Biochemist: The target is prefoldin subunit alpha, and the binder is a 67-residue minibinder.
Target sequence: MGKKNLAMDPAKKVEDEFRRLSIEIRLLEETARTLQSRLNLVNTAIADMTYAHSTLEGLEEKKEGSELLIHVGGNSYIRAKLHEPDKVIVGMGAGVSIDKTLGDAKEIIKKRFEGLGETRKSLEQRFSQVAQKINEDQAMLEELAAELRKGKASQNV
Starting binder: SSNFTLEEAKELITDIYKGWESFVSDGAGNSAEIRAEAESLLKKALKAKSPEEVDRYRRQMIDVMAR

Structure prediction before any mutation:
């Protein structure tokens, strides 16, 4: 005769699925924390680009020799005079900075802002997917927990 | 059950793998064998043609990560 077909008993299958979902929820929660940390960094970078854009707009109305206040920390400033008002030194990465016109610098900042916005949108969409899966898994976990309690109550007559 | 598209399912398993890979202090997968097996399942999932197939690989990958 053939070998016995040993299927896992129904209670063991429920216990194994409960354990698997518990592990998955933990991993999804770690993923969600990672995505939130990345969103925080992107939001900080977006705020920085927004400030840079506002500053460059303010420079458009300034002339050679216009007085500026340069922040030096500790809520303190020095007075300076604007030199070459239509040129801006823009960091390009890898420790490199180059001279750009004010218009070109604004365009670079705008493109960086737009790229950060796309990254933020992608991270938000991924976070939403992870959150949805957590909610689905938690609901299933509650169903399995109730099934396990019901089975144990039947055994403890 | 979720109604994730194929691409959303692939994004989810990828995010789970990356989150697990960065996991160091909680007694997470500690052998080159476990990492290689999880990565193999990820690669198979990324070649899958349906969300259901991706989900099957995700379940297998969770079992590997739980070792």
């Amino acid at each position: 005769m053939g070998k016995k077909n040993l299927a896992m008993d129904p209670a063991k299958k429920v216990e194994d699925e409960f354990r698997r979902l518990s592990i998955e929820i933990r991993l999804l929660e770690e993923t969600a924390r990672t995505l939130q940390s990345r969103l925080n960094l992107v939001n900080t970078a977006i705020a920085d680009m927004t400030y840079a854009h506002s500053t460059l707009e303010g420079l458009e109305e300034k002339k050679e020799g216009s007085e500026l206040l340069i922040h030096v920390g500790g809520n303190s400033y020095i007075r300076a005079k604007l030199h070459e008002p239509d040129k801006v030194i823009v960091g390009m990465g890898a420790g490199v900075s180059i001279d750009k016109t004010l218009g070109d610098a604004k365009e670079i900042i705008k493109k960086r802002f737009e790229g950060l916005g796309e990254t933020r949108k992608s991270l938000e969409q991924r976070f939403s997917q992870v959150a949805q899966k957590i909610n689905e898994d938690q609901a299933m976990l509650e169903e399995l927990a109730a099934e396990l309690r019901k089975g144990k109550a039947s055994q403890n007559v | 059950s979720s109604n994730f598209t194929l691409e959303e399912a692939k994004e989810l398993i990828t995010d789970i793998y990356k989150g697990w890979e960065s996991f160091v202090s909680d007694g997470a997968g500690n052998s080159a064998e476990i990492r290689a097996e999880a990565e193999s399942l990820l690669k198979k999932a990324l070649k899958a043609k349906s969300p259901e197939e991706v989900d099957r690989y995700r379940r297998q990958m969770i079992d590997v990560m739980a070792r």
Every structure and outcome here is computed, not measured, so real experiments could disagree with what the model says about binding. Take Ile16→Asn with Arg58→Trp. Ile16, in the binder's helix 1, packs on target Leu27 and Leu28. Arg58, in helix 3, forms a salt bridge with target Glu24 but sits near the like-charged Lys133. Does predicted binding rise after this pair?

Structural biologist: No, it is predicted to fall, and by a wide margin. The starting design stays the running best. The model gives no reliable pose, so new contacts can't be read. A likely reason is that polar Asn16 suits two leucines poorly, though the pair doesn't separate the two effects.

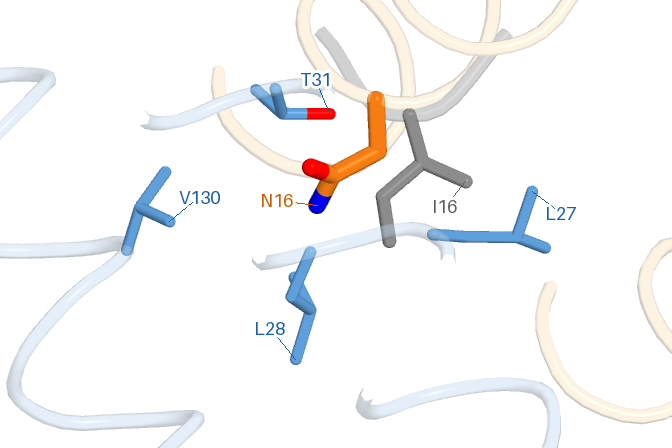
Close-up of Ile16→Asn laid onto the earlier design's pose, with the old side chain gray, the new one orange and target residues Leu27, Leu28, Thr31 and Val130 blue. The close-ups each come from a single predicted structure, whose polar contacts are dashed; the discussion ignores those that don't recur across predictions.

Biochemist: Next come Phe4→Ala, Ile16→Leu and Arg59→Ser. Phe4, in the N-terminal loop, packs on target Gln129, Gln132 and Lys133. Ile16 covers the two leucines. Arg59, in helix 3, pairs with target Glu17 and lies against Arg20, a like charge. True or false: relative to the running best, this trio would favor predicted binding.

Structural biologist: False; it is predicted to disfavor binding, so nothing carries forward. Leu16 keeps both leucine contacts, and Ser59 hydrogen-bonds to target Arg20 but loses Glu17. Ala4 has no steady contact, probably because it is too small to replace the phenyl ring. Nearby, Glu11 gives up its hydrogen bond to target Gln129 while Glu8's backbone gains one.

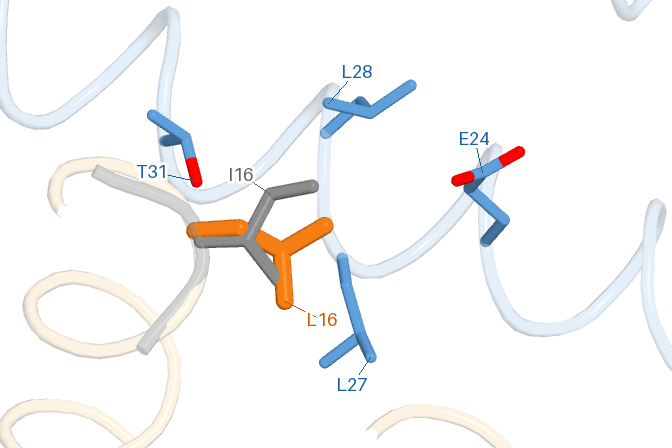
Close-up of Ile16→Leu with target residues Glu24, Leu27, Leu28 and Thr31.

Biochemist: Now Glu11→Arg, Asp15→Asn and Asp63→Tyr. In helix 1, Glu11 hydrogen-bonds to target Gln129, while Asp15 has a salt bridge with Arg126 and a backbone hydrogen bond to Thr31. Asp63, in helix 3, only grazes target Arg20. Would this be a step backward in predicted binding?

Structural biologist: Yes, predicted binding worsens greatly, and the running best is unchanged. There is no trustworthy pose to show what the new side chains do. Asn15 has no charge to hold the salt bridge with Arg126, which may be part of the trouble, but three changes arrived together.

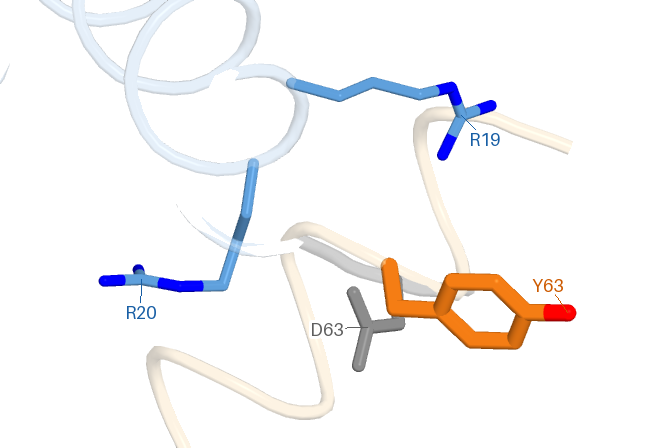
Close-up of Asp63→Tyr laid onto the earlier design's pose, with target residues Arg19 and Arg20.

Biochemist: Consider Phe4→Ser with Glu8→Leu. Phe4 still packs on target Gln129, Gln132 and Lys133, and Glu8, early in helix 1, packs on Gln129. Is the pair deleterious to predicted binding?

Structural biologist: Yes, strongly deleterious by prediction, and it is dropped. Again the model settles on no dependable pose. Small, polar Ser4 probably can't supply phenylalanine's surface, though Leu8 may share the blame.

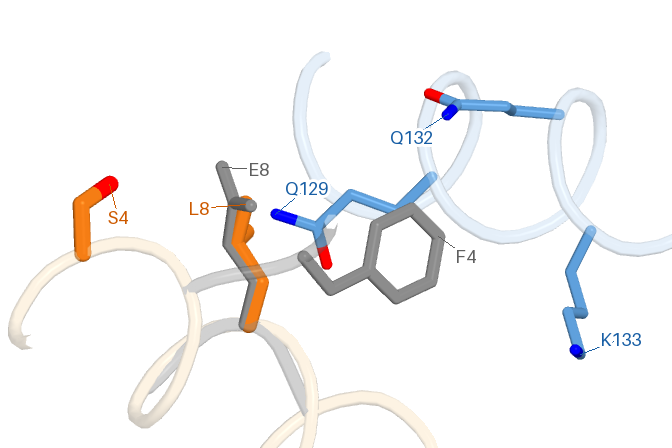
Close-up of Phe4→Ser and Glu8→Leu laid onto the earlier design's pose, with target residues Gln129, Gln132 and Lys133.

Biochemist: Arg58→Trp returns, this time with Glu11→Ile. Arg58 has its salt bridge with target Glu24, and Glu11 its hydrogen bond to Gln129. How should the variant be ranked against the running best in predicted binding?

Structural biologist: Above it, by a plain margin, so both changes carry forward. Ile11 packs on target Arg126. Trp58 packs on Glu24, Leu28 and Lys133 and hydrogen-bonds to Glu24. Ala66 picks up target Ile23 as Ile62 lets it go. Trp58's broad surface may help, but the pair leaves the credit undivided.

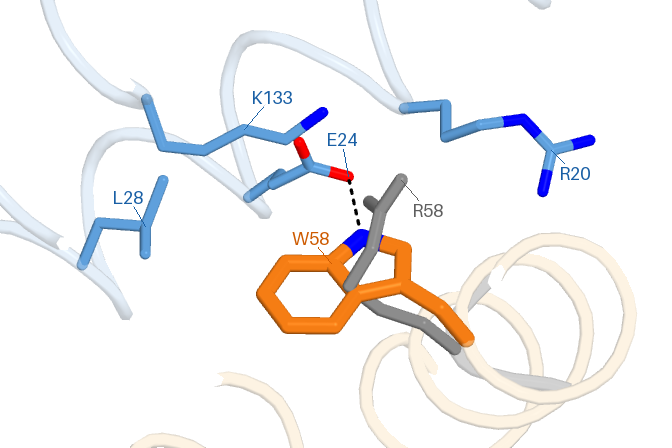
Close-up of Arg58→Trp with target residues Arg20, Glu24, Leu28 and Lys133.

Biochemist: On that design, try Leu12→Met, Gly19→Ala and Asp63→Ser. Leu12 packs on target Val130 and Lys133, Gly19 grazes Thr31, and Asp63 now has a salt bridge with Arg20. Could these changes give a tighter predicted hold?

Structural biologist: Yes, a plainly tighter hold is predicted, and all three carry forward. Met12 keeps Lys133 but not Val130, Ala19 packs on target Glu30, and Ser63 merely brushes Arg20. Glu8 gains a hydrogen bond to Gln129, while Trp58 loses Lys133. Ala19's extra methyl group may help a little; the contacts don't show why losing a salt bridge is tolerated.

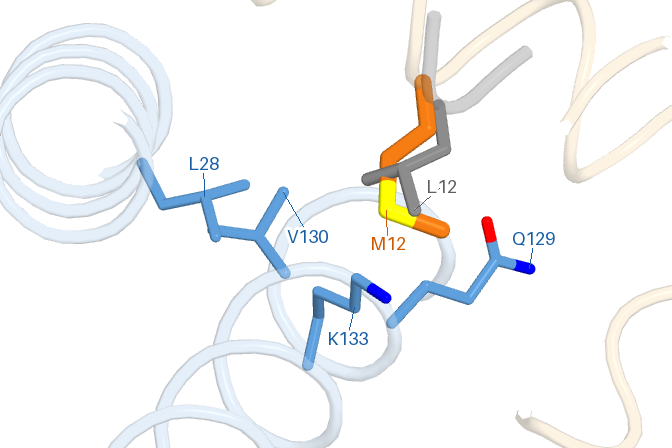
Close-up of Leu12→Met with target residues Leu28, Gln129, Val130 and Lys133.

Biochemist: Next, Ser2→Tyr, Ile11→Tyr and Trp20→Met. Ser2, in the loop, hydrogen-bonds to target Glu136, Ile11 packs on Arg126, and Trp20, in helix 1, packs on Leu27. Does predicted binding rise?

Structural biologist: No, a large fall is predicted, and the running best stands. Tyr2 finds no lasting partner. Tyr11 still packs on Arg126, but Met20 hardly meets Leu27, even though Phe23 and Met65 move onto that leucine. Losing tryptophan's large aromatic surface is a plausible cost, not an isolated one.

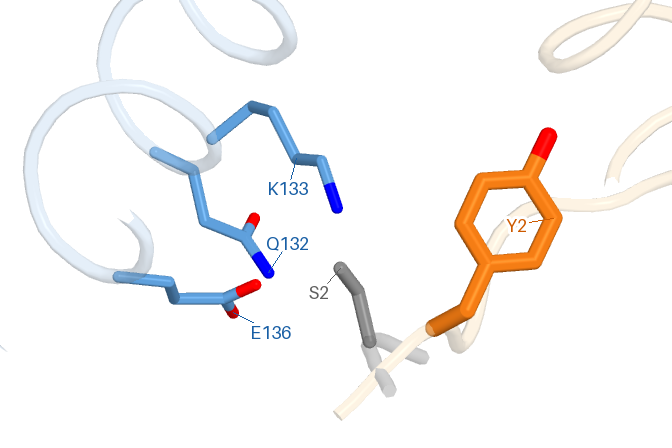
Close-up of Ser2→Tyr with target residues Gln132, Lys133 and Glu136.

Biochemist: Four changes now: Ile11→Thr, Ala19→Glu, Phe23→Tyr and Arg59→His. Ile11 packs on target Arg126, Ala19 on Glu30, and Phe23, in helix 1, skims Arg26. Arg59 pairs with Glu17 and crowds Arg20. True or false: the set would favor predicted binding.

Structural biologist: False; binding is predicted to be about unchanged, so the set is not adopted. Thr11 keeps Arg126. Glu19 packs on Glu30 and Thr31 and hydrogen-bonds to Thr34, Tyr23 packs on and hydrogen-bonds to Glu30, and His59 hydrogen-bonds to Glu17 and Arg20. Trp58 also regains Lys133. Repulsion between Glu19 and target Glu30 may offset some of these gains.

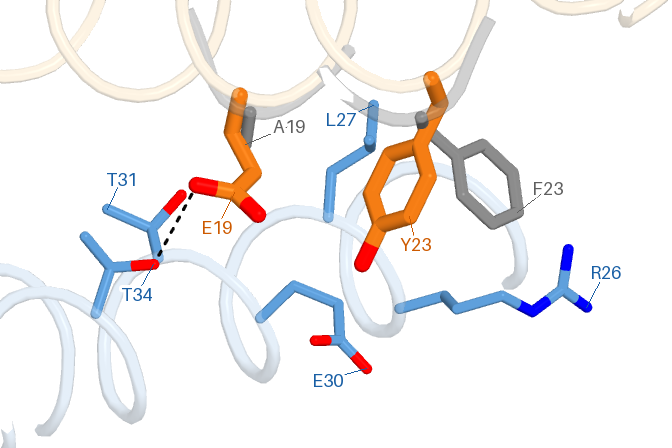
Close-up of Ala19→Glu and Phe23→Tyr with target residues Arg26, Leu27, Glu30, Thr31 and Thr34.

Biochemist: Then Glu8→Gln, Trp58→Arg, Arg59→Glu and Ile62→Thr. Glu8 packs on and hydrogen-bonds to target Gln129. Trp58 does the same with Glu24 and also packs on Leu28. Arg59 has its Glu17 salt bridge beside Arg20, and Ile62, in helix 3, packs on Arg20, Ile23 and Glu24. Is this a step backward?

Structural biologist: No, a plain step forward by prediction, and all four carry forward. Gln8 keeps only its packing. Arg58 restores the salt bridge with Glu24, despite Arg20 and Lys133 nearby. Glu59 packs on Arg20, and Thr62 packs on Glu24 and hydrogen-bonds to both Glu24 and Arg20. Elsewhere, Met12 reaches Leu28, Ala19 reaches Leu27, and Asp15 regains its backbone hydrogen bond to Thr31. Swapping a like charge for an opposite one beside Arg20 probably helps, though four changes share the result.

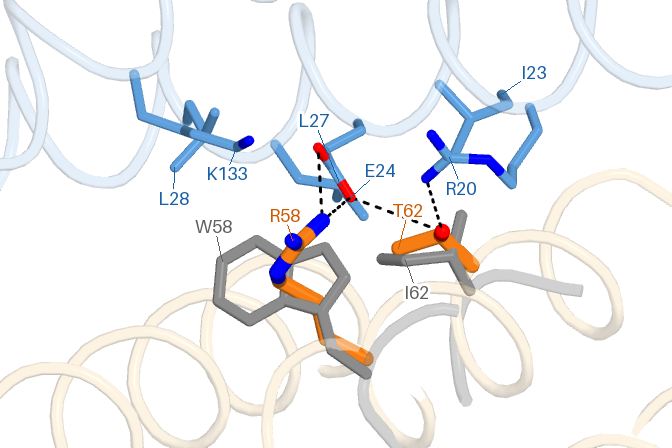
Close-up of Trp58→Arg and Ile62→Thr with target residues Arg20, Ile23, Glu24, Leu27, Leu28 and Lys133.

Biochemist: Ile11→Thr again, now with Ser22→Lys. Ile11 packs on target Arg126; Ser22, in helix 1, has no steady contact. Is the pair deleterious to predicted binding?

Structural biologist: No, it is predicted to be roughly neutral, and the running best is kept. Thr11 still packs on Arg126, and Lys22 forms a salt bridge with target Glu30, as opposite charges allow. Ala66 loses Ile23, which may cancel that gain.

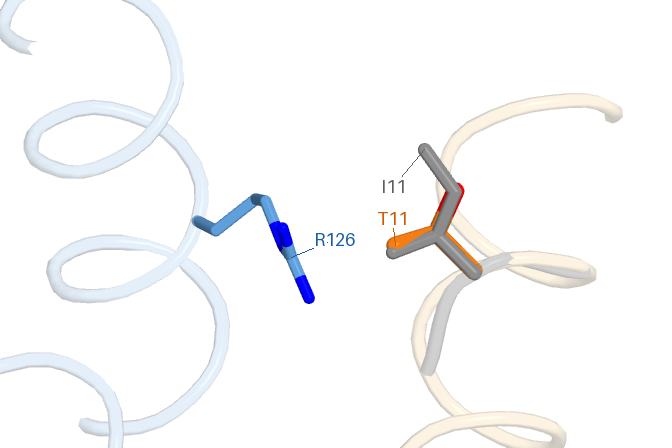
Close-up of Ile11→Thr with target residue Arg126.

Biochemist: Ser2→Tyr also returns, with Asp15→Trp. Ser2 hydrogen-bonds to target Glu136. Asp15 has its Arg126 salt bridge, and it packs on Thr31 and bonds to it through its backbone. Where does the variant rank in predicted binding?

Structural biologist: Below the running best, plainly, so it goes no further. Tyr2 again loses Glu136. Trp15 spreads over Thr31, Thr34, Leu35 and Arg38, but being uncharged it can't keep the salt bridge, a likely cost. Thr62's hydrogen bond to Glu24 and Ala66's contact with Ile23 also go.

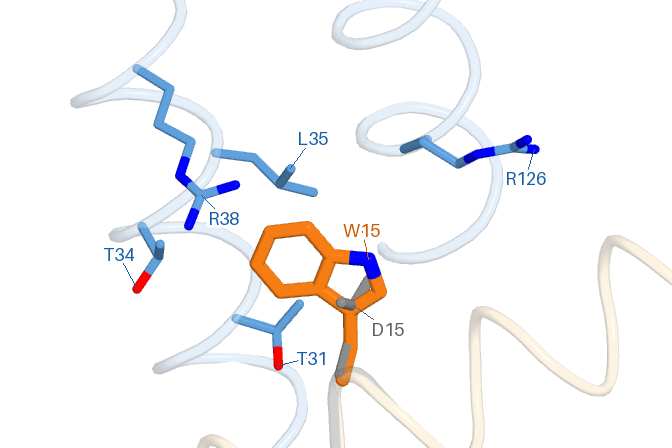
Close-up of Asp15→Trp with target residues Thr31, Thr34, Leu35, Arg38 and Arg126.

Biochemist: What about Asp15→Ala with Glu59→Lys? Asp15 engages target Arg126 and Thr31, and Glu59 packs on Arg20. Could the pair give a tighter predicted hold?

Structural biologist: No, a plainly looser hold is predicted, and the pair is set aside. The binder settles in a different pose, with Ala15 against target Glu29 and Lys59 touching nothing steadily. Both changes remove a negative charge that faced a target arginine, which may explain the drop.

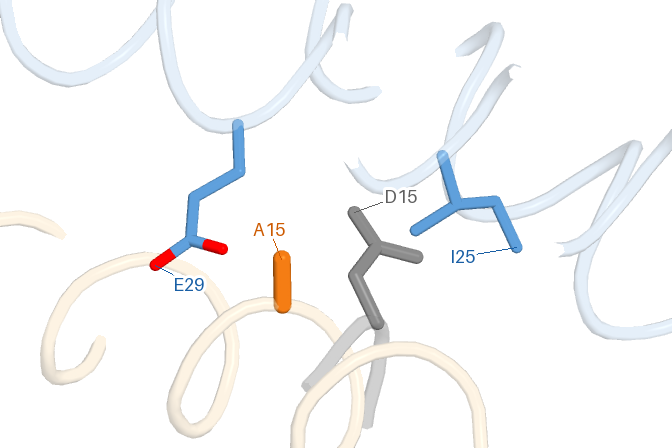
Close-up of Asp15→Ala, the old binder laid onto the new pose, with target residues Ile25 and Glu29.

Biochemist: Four more: Asn3→Gln, Gln8→Asn, Glu59→Gln and Thr62→Asp. Asn3, in the loop, has no steady contact. Gln8 packs on target Gln129, Glu59 on Arg20, and Thr62 hydrogen-bonds to Arg20 and Glu24. Does predicted binding rise?

Structural biologist: No, it is predicted to fall a long way, and the running best holds. The pose shifts here too. Asn8 packs on Thr31 and hydrogen-bonds to Arg126, Gln59 just skims Arg26, and neither Gln3 nor Asp62 has a steady contact. Asp62 would bring a negative charge towards Glu24, a possible reason among several.

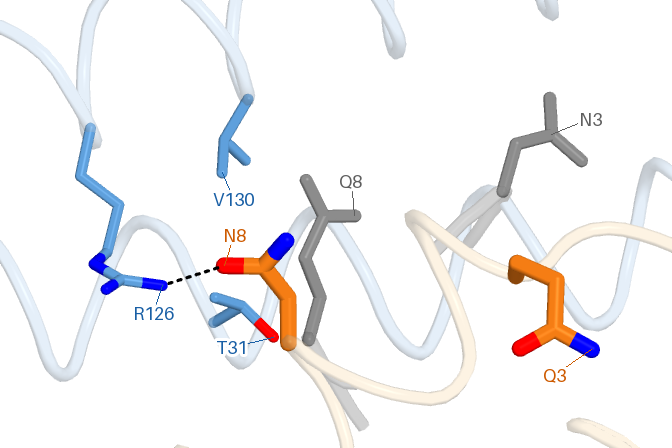
Close-up of Gln8→Asn and Asn3→Gln, the old binder laid onto the new pose, with target residues Thr31, Arg126 and Val130.

Biochemist: Try Phe4→Tyr, Gln8→Arg and Asp15→Glu. Phe4 packs on target Gln129, Gln132 and Lys133, Gln8 on Gln129, and Asp15 holds Arg126 and Thr31. True or false: the trio would favor predicted binding.

Structural biologist: False; it is predicted to disfavor binding, plainly, and is not kept. Glu15 retains the salt bridge and the Thr31 packing but not the backbone hydrogen bond. Arg8 moves to Gln125, and Tyr4 loses all steady contact. Thr62 and Ala66 lose Glu24 and Ile23 respectively. The lost Phe4 packing may matter, but the trio can't prove it.

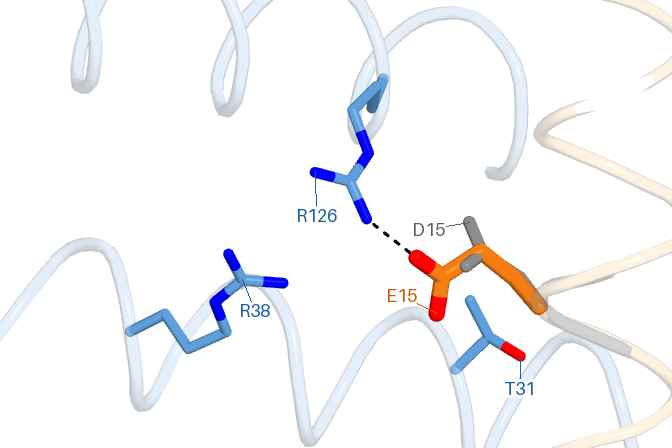
Close-up of Asp15→Glu with target residues Thr31, Arg38 and Arg126.

Biochemist: Now Ile16→Glu with Arg58→Tyr. Ile16 packs on target Leu27 and Leu28, and Arg58 has its salt bridge with Glu24. Is this a step backward?

Structural biologist: Yes, predicted binding worsens greatly, and the running best remains. No pose is firm enough to interpret. A charged Glu16 facing two leucines is a likely problem, and Tyr58 also can't replace the salt bridge.

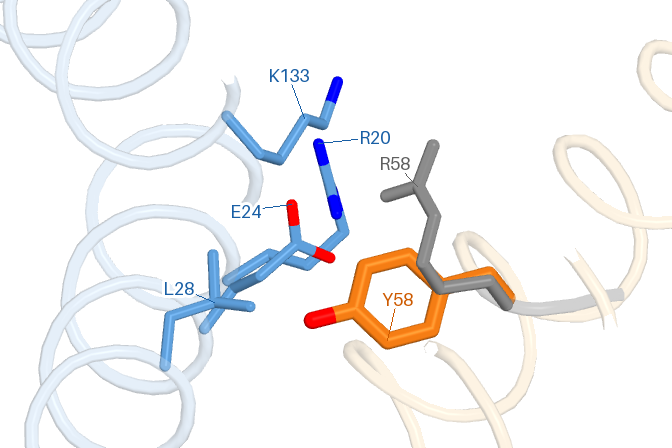
Close-up of Arg58→Tyr laid onto the earlier design's pose, with target residues Arg20, Glu24, Leu28 and Lys133.

Biochemist: Consider Ser1→Lys, Glu59→Tyr, Thr62→Tyr and Ser63→Asp. Ser1, in the loop, brushes target Gln132 and Glu136. Glu59 and Ser63 pack on Arg20, and Thr62 bonds to Arg20 and Glu24. Is the set deleterious to predicted binding?

Structural biologist: Yes, severely so by prediction, and none of it is kept. Yet Tyr62 packs on Arg20, Ile23 and Glu24 and hydrogen-bonds to Glu24, and Asp63 forms salt bridges with Arg19 and Arg20. Lys1 has no steady contact and Tyr59 barely meets Arg20. Phe4, Met12 and Phe23 lose Gln132, Leu28 and Arg26 respectively. These contacts don't explain so large a drop.

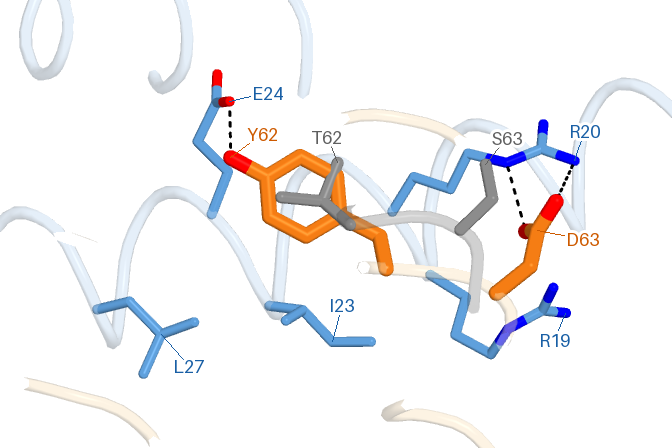
Close-up of Thr62→Tyr and Ser63→Asp with target residues Arg19, Arg20, Ile23, Glu24 and Leu27.

Biochemist: And Phe4→Leu, Phe23→Met, Ser63→Leu and Ala66→Gly? Phe4 packs on target Gln129, Gln132 and Lys133, Phe23 on Arg26, Leu27 and Glu30, Ser63 on Arg20, and Ala66, in helix 3, on Arg19 and Ile23. How does the variant rank in predicted binding?

Structural biologist: About level with the running best, so it doesn't replace it. Leu4 keeps only Gln129, Met23 only Glu30, Leu63 stays on Arg20, and Gly66 scarcely touches its old partners. Met12 loses Leu28, and Asp15 loses Thr31. In return, Ala19 reaches Thr31, Thr62 reaches Ile23, and Glu59 forms a salt bridge with Arg20, which may balance the losses.

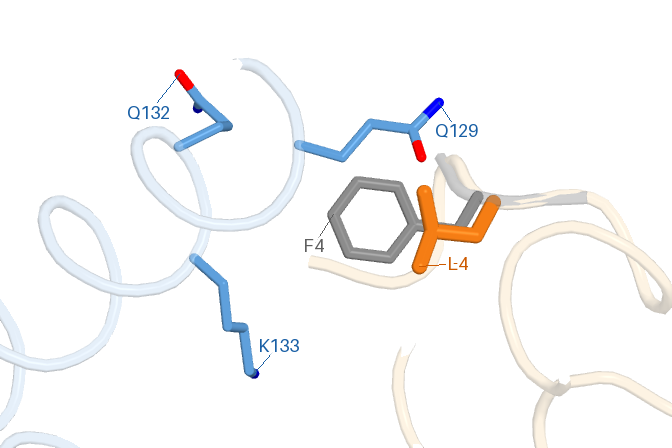
Close-up of Phe4→Leu with target residues Gln129, Gln132 and Lys133.

Biochemist: Which design stands at the end?

Structural biologist: The one from the round that brought in Gln8, Arg58, Glu59 and Thr62. It also carries Ile11, Met12, Ala19 and Ser63, and it is predicted to bind far better than the start.
Final binder: SSNFTLEQAKIMITDIYKAWESFVSDGAGNSAEIRAEAESLLKKALKAKSPEEVDRYREQMTSVMAR

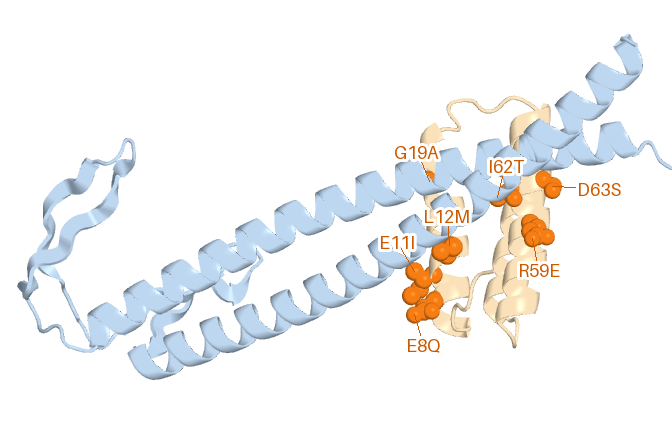
The whole final complex, target pale blue and binder pale orange, with side chains that differ from the start as orange spheres.

Biochemist: So what does this target want from a binder?

Structural biologist: The predictions favor a greasy residue at 16 against target Leu27 and Leu28; both sets with a polar or charged residue there fall far. Leucine keeps the contacts, but its set still ranks lower. Trp20 also covers Leu27, and its one replacement came in a poor set.

At 15, aspartate is the safest choice beside Arg126 and Thr31. Asn, Trp, Ala and Glu all sit in weaker sets, and Glu shows that charge alone may not suffice. At 4, phenylalanine looks best: sets with Ala, Ser or Tyr drop, while one with Leu stays level.

Position 11 accepts Ile or Thr against Arg126. Near Arg20, Glu59 suits the charge, and Lys59 is best avoided. Thr62 can bond to Arg20 and Glu24, whereas Asp62 and Tyr62 appear only in failing sets. At 58, Arg and Trp both occur in improved designs, so neither is essential. Ser2 is worth leaving alone, since Tyr2 loses Glu136 both times.

Most changes came in groups, so these are leanings, not proofs, and the most useful next test would be single changes at 4, 15 and 16.